The target is an ATP-grasp domain-containing protein from Hyphomicrobiales.

Target sequence: MAQSDFVRYSGGMTQDQDIPNNVKRAVEKVLRDRLGPAGFSGADIRADRDVDGDPILLVDVNYNFVDRPISSKITFGLPTEVRKALISLGESRFPQIRHHFNEQQKIAS

Starting nanobody, numbered sequentially along the chain: DVQLQASGGGSVQAGGSLRLSCVASQNLSSFYEMGWYRQVPGSQRERVALIIDDFTHYAGSVEGRFTISRDNAKNSIYLQMNNLKPEDSAVYYCRAYGDKKYWGQGTQVTVSS

Structure prediction before any mutation:
């Protein structure tokens, strides 16, 4: 039962996104290569808009628990690496990455 | 906040060259990406070139003719524009993308046939 005040289908999370499969695979490859040691288990990638209304790729990264501390630096430079891969494929939307670590996961400083 | 000062625009005959400069008010390492965009009246602003660390990328229409570069010591990026064509006429803007998007004021490039 859809309510009319959600006609936008939550704005940038609408089902009208056009994200080519090669773009999704390229992003996932960069994430797996960099975040494998952190327990990377997959990513959900969808079209969205940032706080200024500009189009972005919203990248929600999921992790398996790793029974050891993970470096807080594991994600440094990651948006830049993803951006380079996207630009090489003609994808102009900036990747906004959100990390969903297991709540018990230890992060070293 | 962050200021970007673009310069180097002007008028030139087709086949000529121009060099655009963009000076940032802070260290370039604070940005994920910098680049040059251009716009003609009535059209959307289009990306021309960008630089991410040592990675560069160009619009197909300018590849081989334009070169983006950076000088971290001068907090600057440049756009060397060779073999200019009338269709390159536009207002050129530099952009730096860090915690948010920063735009310079435009510099006009006019290429006569």
């Amino acid at each position: 039962m859809a309510q009319s005040d959600f006609v936008r289908y939550s704005g940038g999370m609408t089902q009208d996104q056009d994200i080519p499969n090669n773009v999704k695979r390229a992003v996932e490859k960069v994430l797996r290569d960099r975040l494998g040691p952190a327990g990377f288990s997959g990513a959900d990638i969808r079209a969205d808009r940032d706080v200024d209304g500009d189009p972005i790729l919203l990248v929600d990264v999921n992790y398996n628990f790793v029974d050891r501390p993970i470096s807080s630096k594991i994600t440094f430079g990651l948006p830049t690496e993803v951006r380079k891969a996207l630009i090489s494929l003609g994808e102009s939307r900036f990747p906004q990455i959100r990390h969903h670590f297991n709540e018990q996961q230890k992060i070293a400083s | 906040d962050v200021q970007l000062q673009a310069s180097g625009g002007g008028s030139v005959q087709a086949g000529g060259s121009l060099r655009l400069s963009c000076v940032a008010s802070q260290n370039l390492s604070s940005f994920y990406e910098m680049g040059w965009y251009r716009q003609v009246p009535g059209s959307q602003r289009e990306r021309v070139a960008l630089i991410i660390d040592d990675f560069t990328h160009y619009a197909g229409s300018v590849e081989g003719r334009f070169t983006i570069s950076r000088d971290n010591a001068k907090n600057s990026i440049y756009l060397q524009m060779n073999n200019l064509k009338p269709e390159d006429s536009a207002v050129y803007y530099c952009r730096a993308y860090g915690d948010k998007k920063y735009w310079g004021q435009g510099t006009q490039v006019t290429v006569s046939s």

All structures and binding effects described here come from computation, and none has been measured.

## Variant 1: D53G

This mutation removes the acidic side chain of Asp53 in the binder's CDR2. The starting design has no reliable pose, so no contacts can be assigned to it. Predicted binding is essentially unchanged. The variant also lacks a dependable pose, and the starting design is kept.

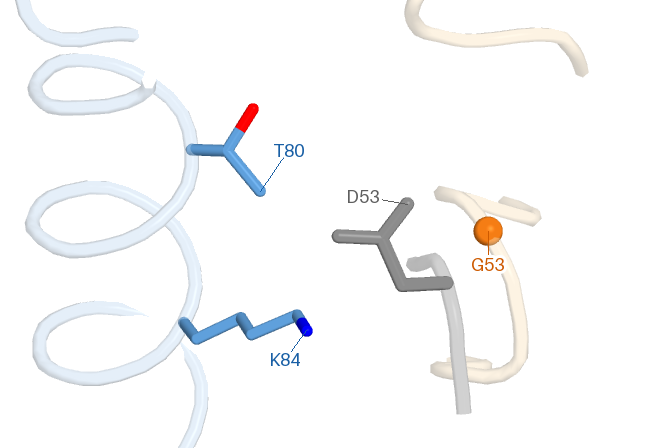
D53G near target Thr80 and Lys84, with the old side chain in gray, the new one in orange and target residues in blue. Here and below, any dashes link polar atoms that lie close in one sampled model; only those that persist from model to model count as bonds in the text.

## Variant 2: E33L

Binder Glu33, in CDR1 and likewise without known partners, becomes a hydrophobic leucine. The variant is inferior to the start by the score. Its placement remains uncertain, so contacts cannot explain the decline.

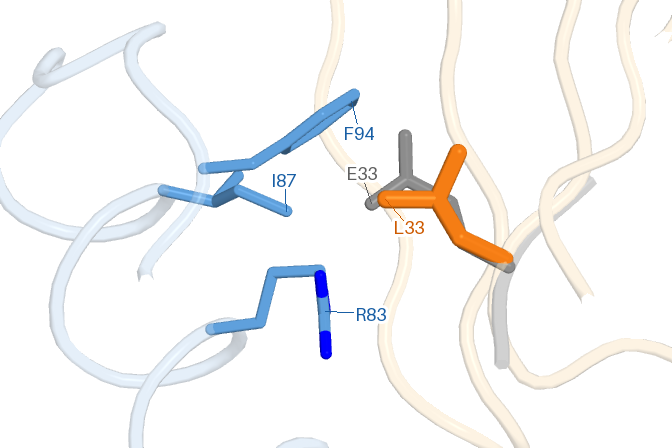
E33L with target Arg83, Ile87 and Phe94.

## Variant 3: F31H and Y97R

Two binder aromatics with no established contacts change together: Phe31 in CDR1 to histidine and Tyr97 in CDR3 to arginine. The modelled interaction gets stronger, and both mutations are carried forward.

A defined pose now emerges. His31 lies against target Thr80 and makes a backbone hydrogen bond to it, while Arg97 forms a salt bridge with target Asp50 and rests on Phe94. Arginine plausibly suits this spot by offering both a positive charge and a long packing surface, but neither mutation can be credited alone.

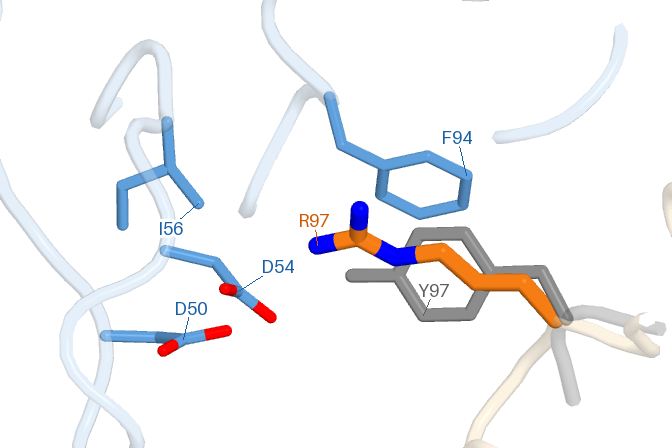
Y97R with target Asp50, Asp54, Ile56 and Phe94.

## Variant 4: K101N

Lys101 in CDR3 forms salt bridges with target Asp50, Asp52 and Asp54, and here becomes a neutral asparagine. The variant is predicted to bind more tightly and becomes the best design so far.

Asn101 only grazes target Asp52, but the pose shifts. Binder Arg95 gains a salt bridge with target Asp50, and binder Ile52 settles against Thr80 and Arg83 on a target helix. Binder Phe55 and His57 lose their packing on Lys84 and Ile87 of that helix. The lysine may have competed with the neighbouring arginines for the same aspartates.

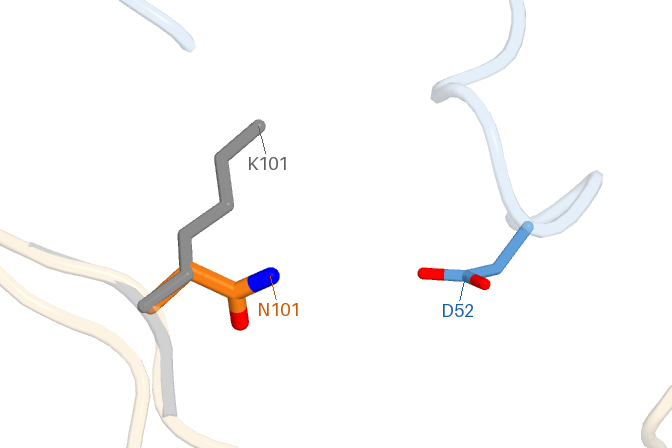
K101N beside target Asp52, with the old binder laid onto the new pose.

## Variant 5: D99E

Asp99 in CDR3 sits against target Phe76 and hydrogen-bonds to the backbone of Gly77. Lengthening it to glutamate gives what is expected to be a weaker binder, and the aspartate stays.

Glu99 keeps no stable contact. Despite some new packing on target Ile87, binder Arg97 loses a salt bridge to target Asp54. The extra methylene probably carries the carboxylate past its backbone partner.

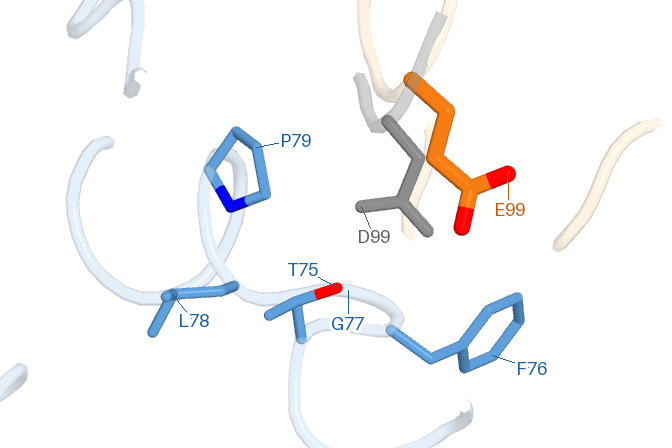
D99E alongside target residues Thr75 to Pro79.

## Variant 6: H31Q

Glutamine replaces binder His31, which makes the backbone hydrogen bond to target Thr80. Predicted binding is much weaker than for the best design so far.

Gln31 merely brushes Thr80, and the losses spread to CDR3, including the packing of Asp99 on target Phe76 and the bridge from Arg97 to target Asp54. Although the original bond involves backbone, the histidine ring may hold the loop in position to make it.

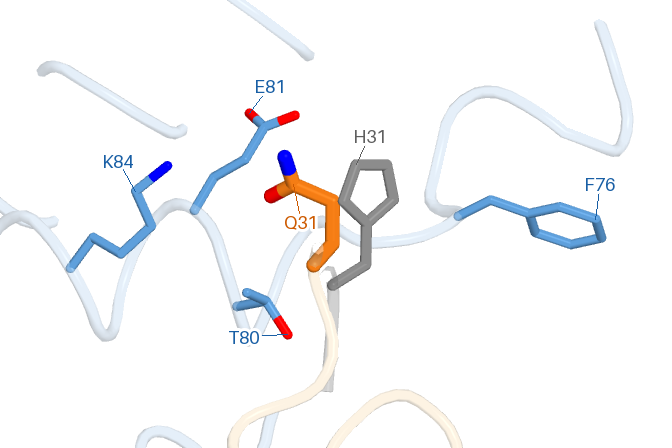
H31Q with target Phe76, Thr80, Glu81 and Lys84.

## Variant 7: R95S

Arg95 in CDR3, which bridges to target Asp50 and Asp54, is shortened to serine. The modelled interaction gets weaker, so the arginine is retained.

Ser95 has no lasting partner. The pose moves, adding CDR2 packing on the target helix but costing binder Asp99 its contacts and Arg97 its bridge to target Asp54. Serine presumably lacks both the reach and the charge to anchor CDR3 on the aspartates.

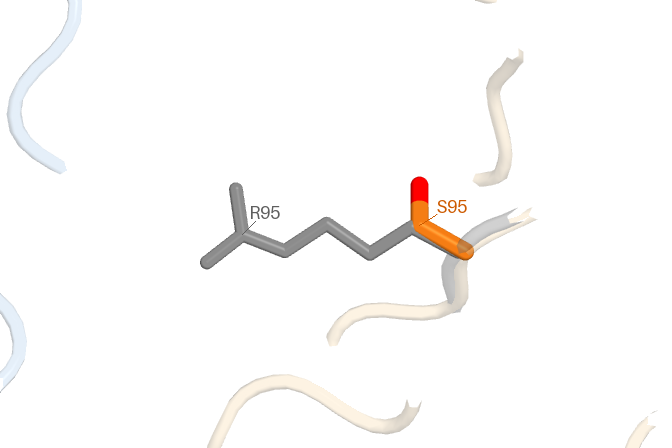
R95S, with the old binder laid onto the new pose and no target residue near enough to draw.

## Variant 8: G98A

Gly98 in CDR3 lightly touches target Pro79, Thr80 and Phe94, and alanine adds a methyl group to it. This variant is predicted to bind far worse and is discarded.

No reliable pose remains. There may be no room for a side chain here, or the loop may need a backbone conformation that glycine adopts most easily.

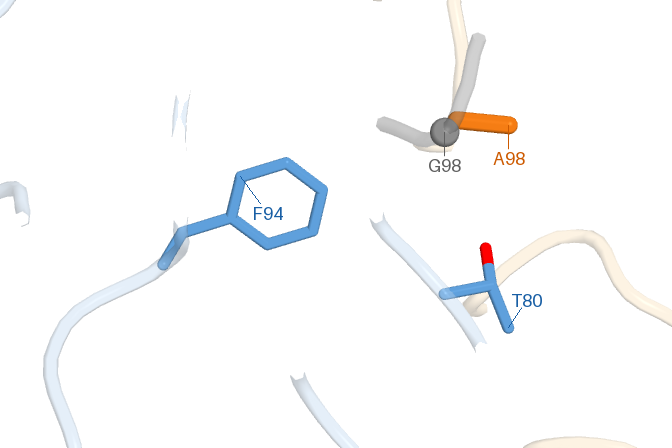
G98A with target Thr80 and Phe94.

## Variant 9: R97I and G98M

Binder Arg97, which pairs with target Asp54 and lies on Phe94, becomes isoleucine, while Gly98, close to target Pro79, Thr80 and Phe94, becomes methionine. The pair is greatly inferior by the score.

Neither new residue holds a contact. In the shifted pose, binder His31 loses its bond to target Thr80, and binder Ile52 leaves Thr80 and Arg83. Lost charge and added bulk could both contribute, and this variant cannot separate them.

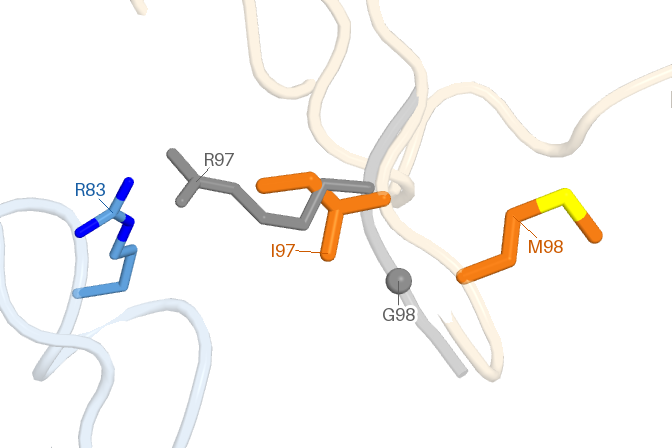
R97I and G98M with target Arg83, the old binder laid onto the new pose.

## Variant 10: H31W

Binder His31, with its backbone hydrogen bond to target Thr80, is exchanged for the larger tryptophan. The variant is predicted to bind more weakly, and histidine is kept.

Trp31 scarcely reaches Thr80, and binder Asp99 lets go of target Phe76 and Gly77. Together with the glutamine result, this suggests that histidine's compact shape matters, since neither a polar chain nor a bigger ring replaces it.

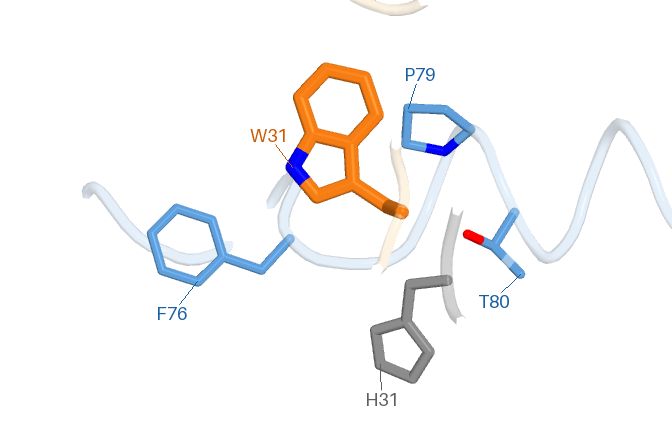
H31W with target Phe76, Pro79 and Thr80.

## Variant 11: G98D

Aspartate replaces binder Gly98, which skims target Pro79, Thr80 and Phe94. The modelled interaction gets much weaker.

As with alanine, the binder can no longer be placed with confidence. Since a neutral methyl group has the same effect, the likelier cause is the presence of a side chain rather than its charge.

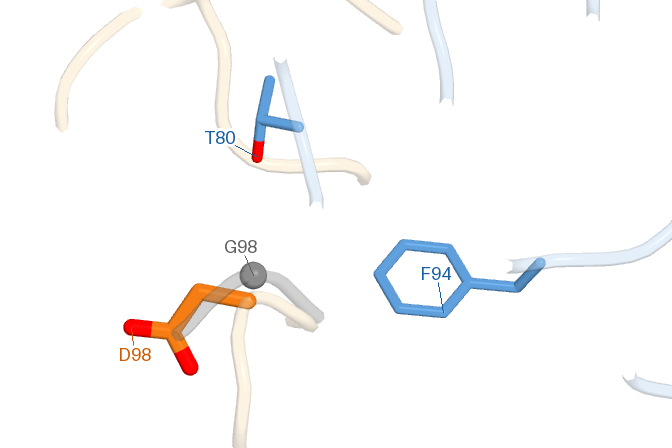
G98D with target Thr80 and Phe94, the variant laid onto the earlier design's pose.

## Variant 12: D53N

In the best design so far, binder Asp53 forms a salt bridge with target Lys84. With asparagine in its place, the nanobody is predicted to bind worse.

Asn53 makes only marginal contact with the lysine. The two side chains are similar in size, which points to the lost charge. The indifference of D53G probably reflects a design that had no settled pose in which to use this bridge.

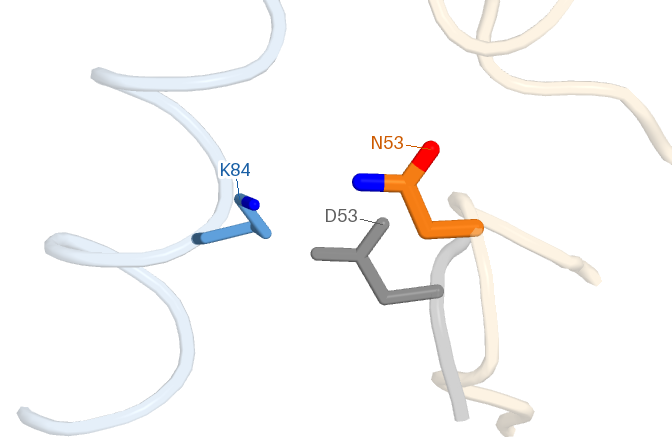
D53N beside target Lys84.

## Variant 13: I52G and G98S

Ile52 in CDR2, packed against target Thr80, Arg83 and Lys84, becomes glycine, and binder Gly98, near target Pro79, Thr80 and Phe94, becomes serine. The result is expected to be a weaker binder, and neither mutation is kept.

Gly52 has no steady contact, and Ser98 only grazes target Phe94. The pose shifts, giving binder Asp54 a bridge to target Lys84 but detaching binder Asp99 from target Phe76 and Gly77. Either the missing packing or the disturbed CDR3 could be responsible.

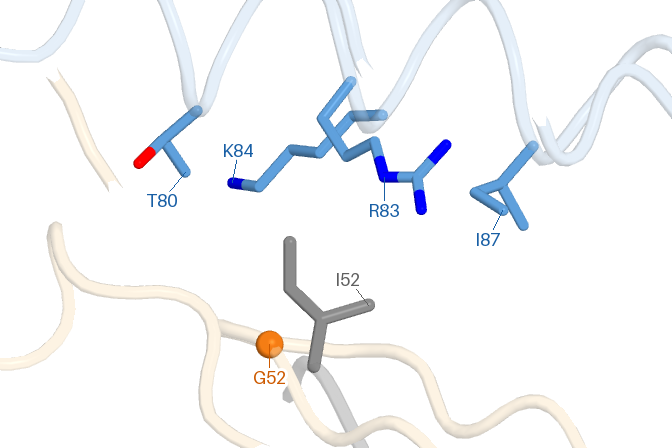
I52G with target Thr80, Arg83, Lys84 and Ile87.

## Variant 14: I52L

Binder Ile52, resting on target Thr80, Arg83 and Lys84, changes to its isomer leucine. The variant is superior by the score and becomes the best design so far.

Leu52 keeps all three contacts and adds target Ile87. In the framework, Tyr37 gains packing on target Asp54, and Arg47 no longer lies close to the like-charged target Arg83. Branching farther from the backbone seems to let leucine cover more of the helix.

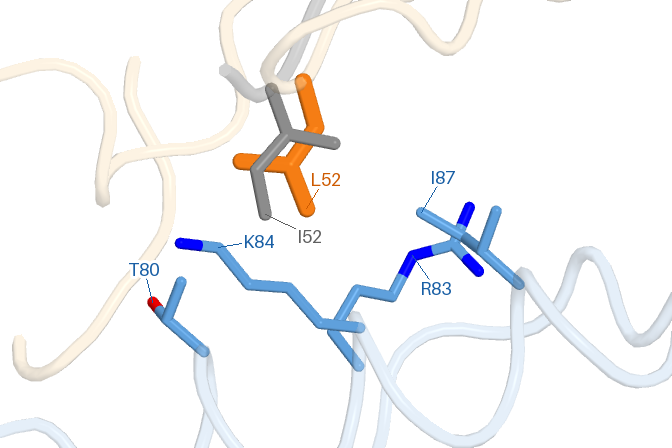
I52L with target Thr80, Arg83, Lys84 and Ile87.

## Variant 15: E33M

Binder Glu33 now forms a salt bridge with target Arg83 and lies against Phe94. Substituting methionine makes the modelled interaction far weaker, and the mutation is dropped.

Met33 packs against Arg83 but loses Phe94. Binder Arg47 gains hydrogen bonds to target Ser92, while binder Asp99 leaves target Phe76. The arginine appears to need a polar partner, which would also fit the earlier leucine result.

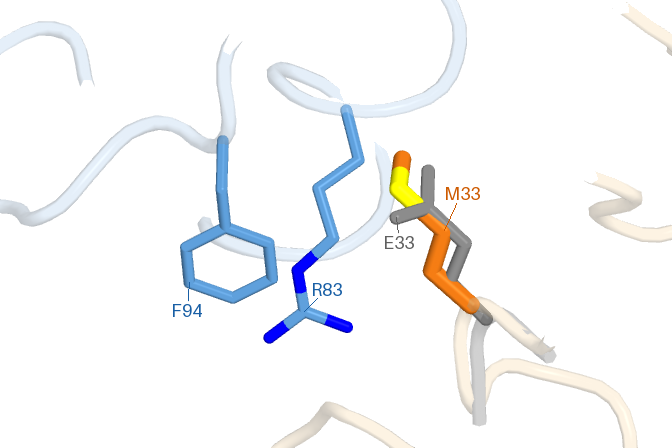
E33M with target Arg83 and Phe94, the old binder laid onto the new pose.

## Variant 16: E33Q

The same binder Glu33, paired with target Arg83 and touching Phe94, becomes glutamine. This variant is predicted to bind better and takes over as the best design so far.

Gln33 hydrogen-bonds to Arg83 and preserves the packing on Phe94, so a polar tip without charge apparently suffices. The contacts do not show why it surpasses glutamate, though a neutral amide may be cheaper to bury beside an aromatic ring.

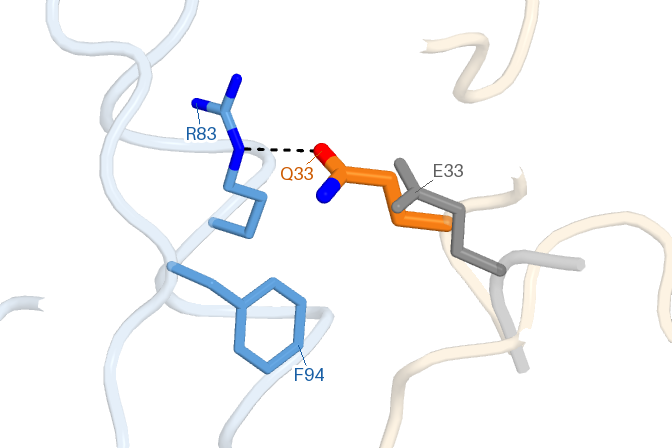
E33Q with target Arg83 and Phe94.

## Variant 17: L50F

Leu50 in CDR2, which has only slight contact with target Arg83, is enlarged to phenylalanine. The variant is inferior by the score, and leucine remains.

Phe50 does pack against Arg83, but binder Arg47 trades its salt bridge with target Asp54 for a hydrogen bond to the backbone of target Ser92. The ring may displace Arg47 at a cost greater than the packing it adds.

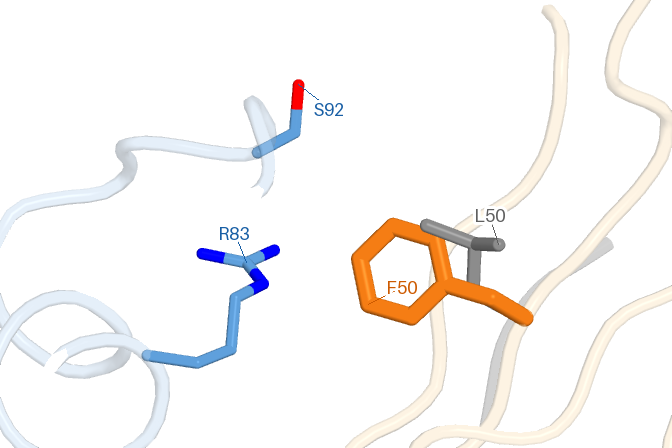
L50F with target Arg83 and Ser92.

## Variant 18: R97E

Binder Arg97 bridges to target Asp50 and Asp54 and rests on Phe94, and glutamate reverses its charge. The variant is expected to be a far weaker binder and is not adopted.

No dependable pose is found. Repulsion from the target's aspartates, added to the loss of both salt bridges, is the likely cause.

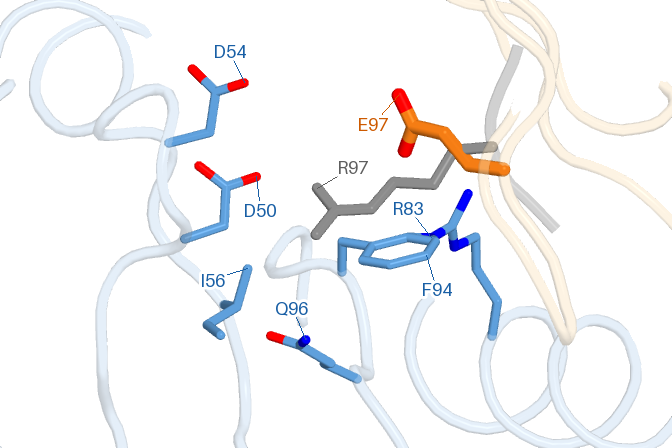
R97E with target Asp50, Asp54, Ile56, Arg83, Phe94 and Gln96.

## What the target favors

The best design overall is variant 16, which carries F31H, E33Q, I52L, Y97R and K101N. It has a confidently modelled interface and is predicted to bind far better than the start.

Final sequence: DVQLQASGGGSVQAGGSLRLSCVASQNLSSHYQMGWYRQVPGSQRERVALILDDFTHYAGSVEGRFTISRDNAKNSIYLQMNNLKPEDSAVYYCRARGDKNYWGQGTQVTVSS

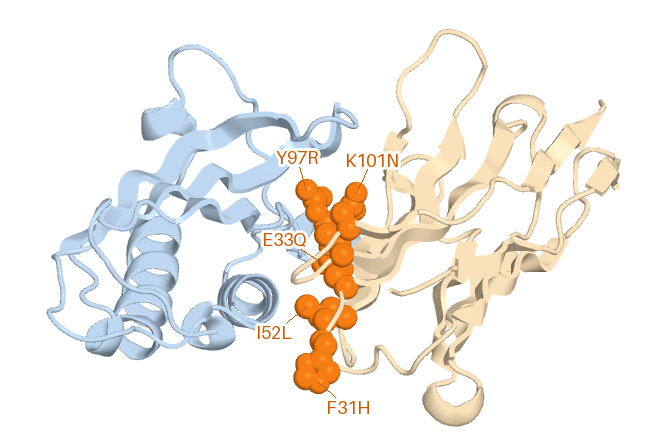
The final complex, with the target in pale blue, the binder in pale orange and side chains that differ from the start as orange spheres.

At the target's acidic patch of Asp50, Asp52 and Asp54, the predictions favor arginines at binder positions 95 and 97, supported by framework Tyr37, Arg47 and Trp103. More positive charge is not always preferred, since asparagine outperforms lysine at 101.

Along the target helix, they favor histidine at binder position 31 against Thr80, glutamine at 33 between Arg83 and nearby Phe94, leucine at 52 for packing, and aspartate at 53 opposite Lys84. Binder Ser30 adds a backbone hydrogen bond to Lys84, and binder Phe55 covers target Ile87. In CDR3, they favor glycine at 98 and a short aspartate at 99 to meet target Phe76 and Gly77.

The predictions disfavor any of the side chains tried at binder position 98, loss or reversal of charge at the two CDR3 arginines, a neutral residue at 53 once the pose is established, hydrophobic replacements at 33, and larger residues at 31, 50 and 99.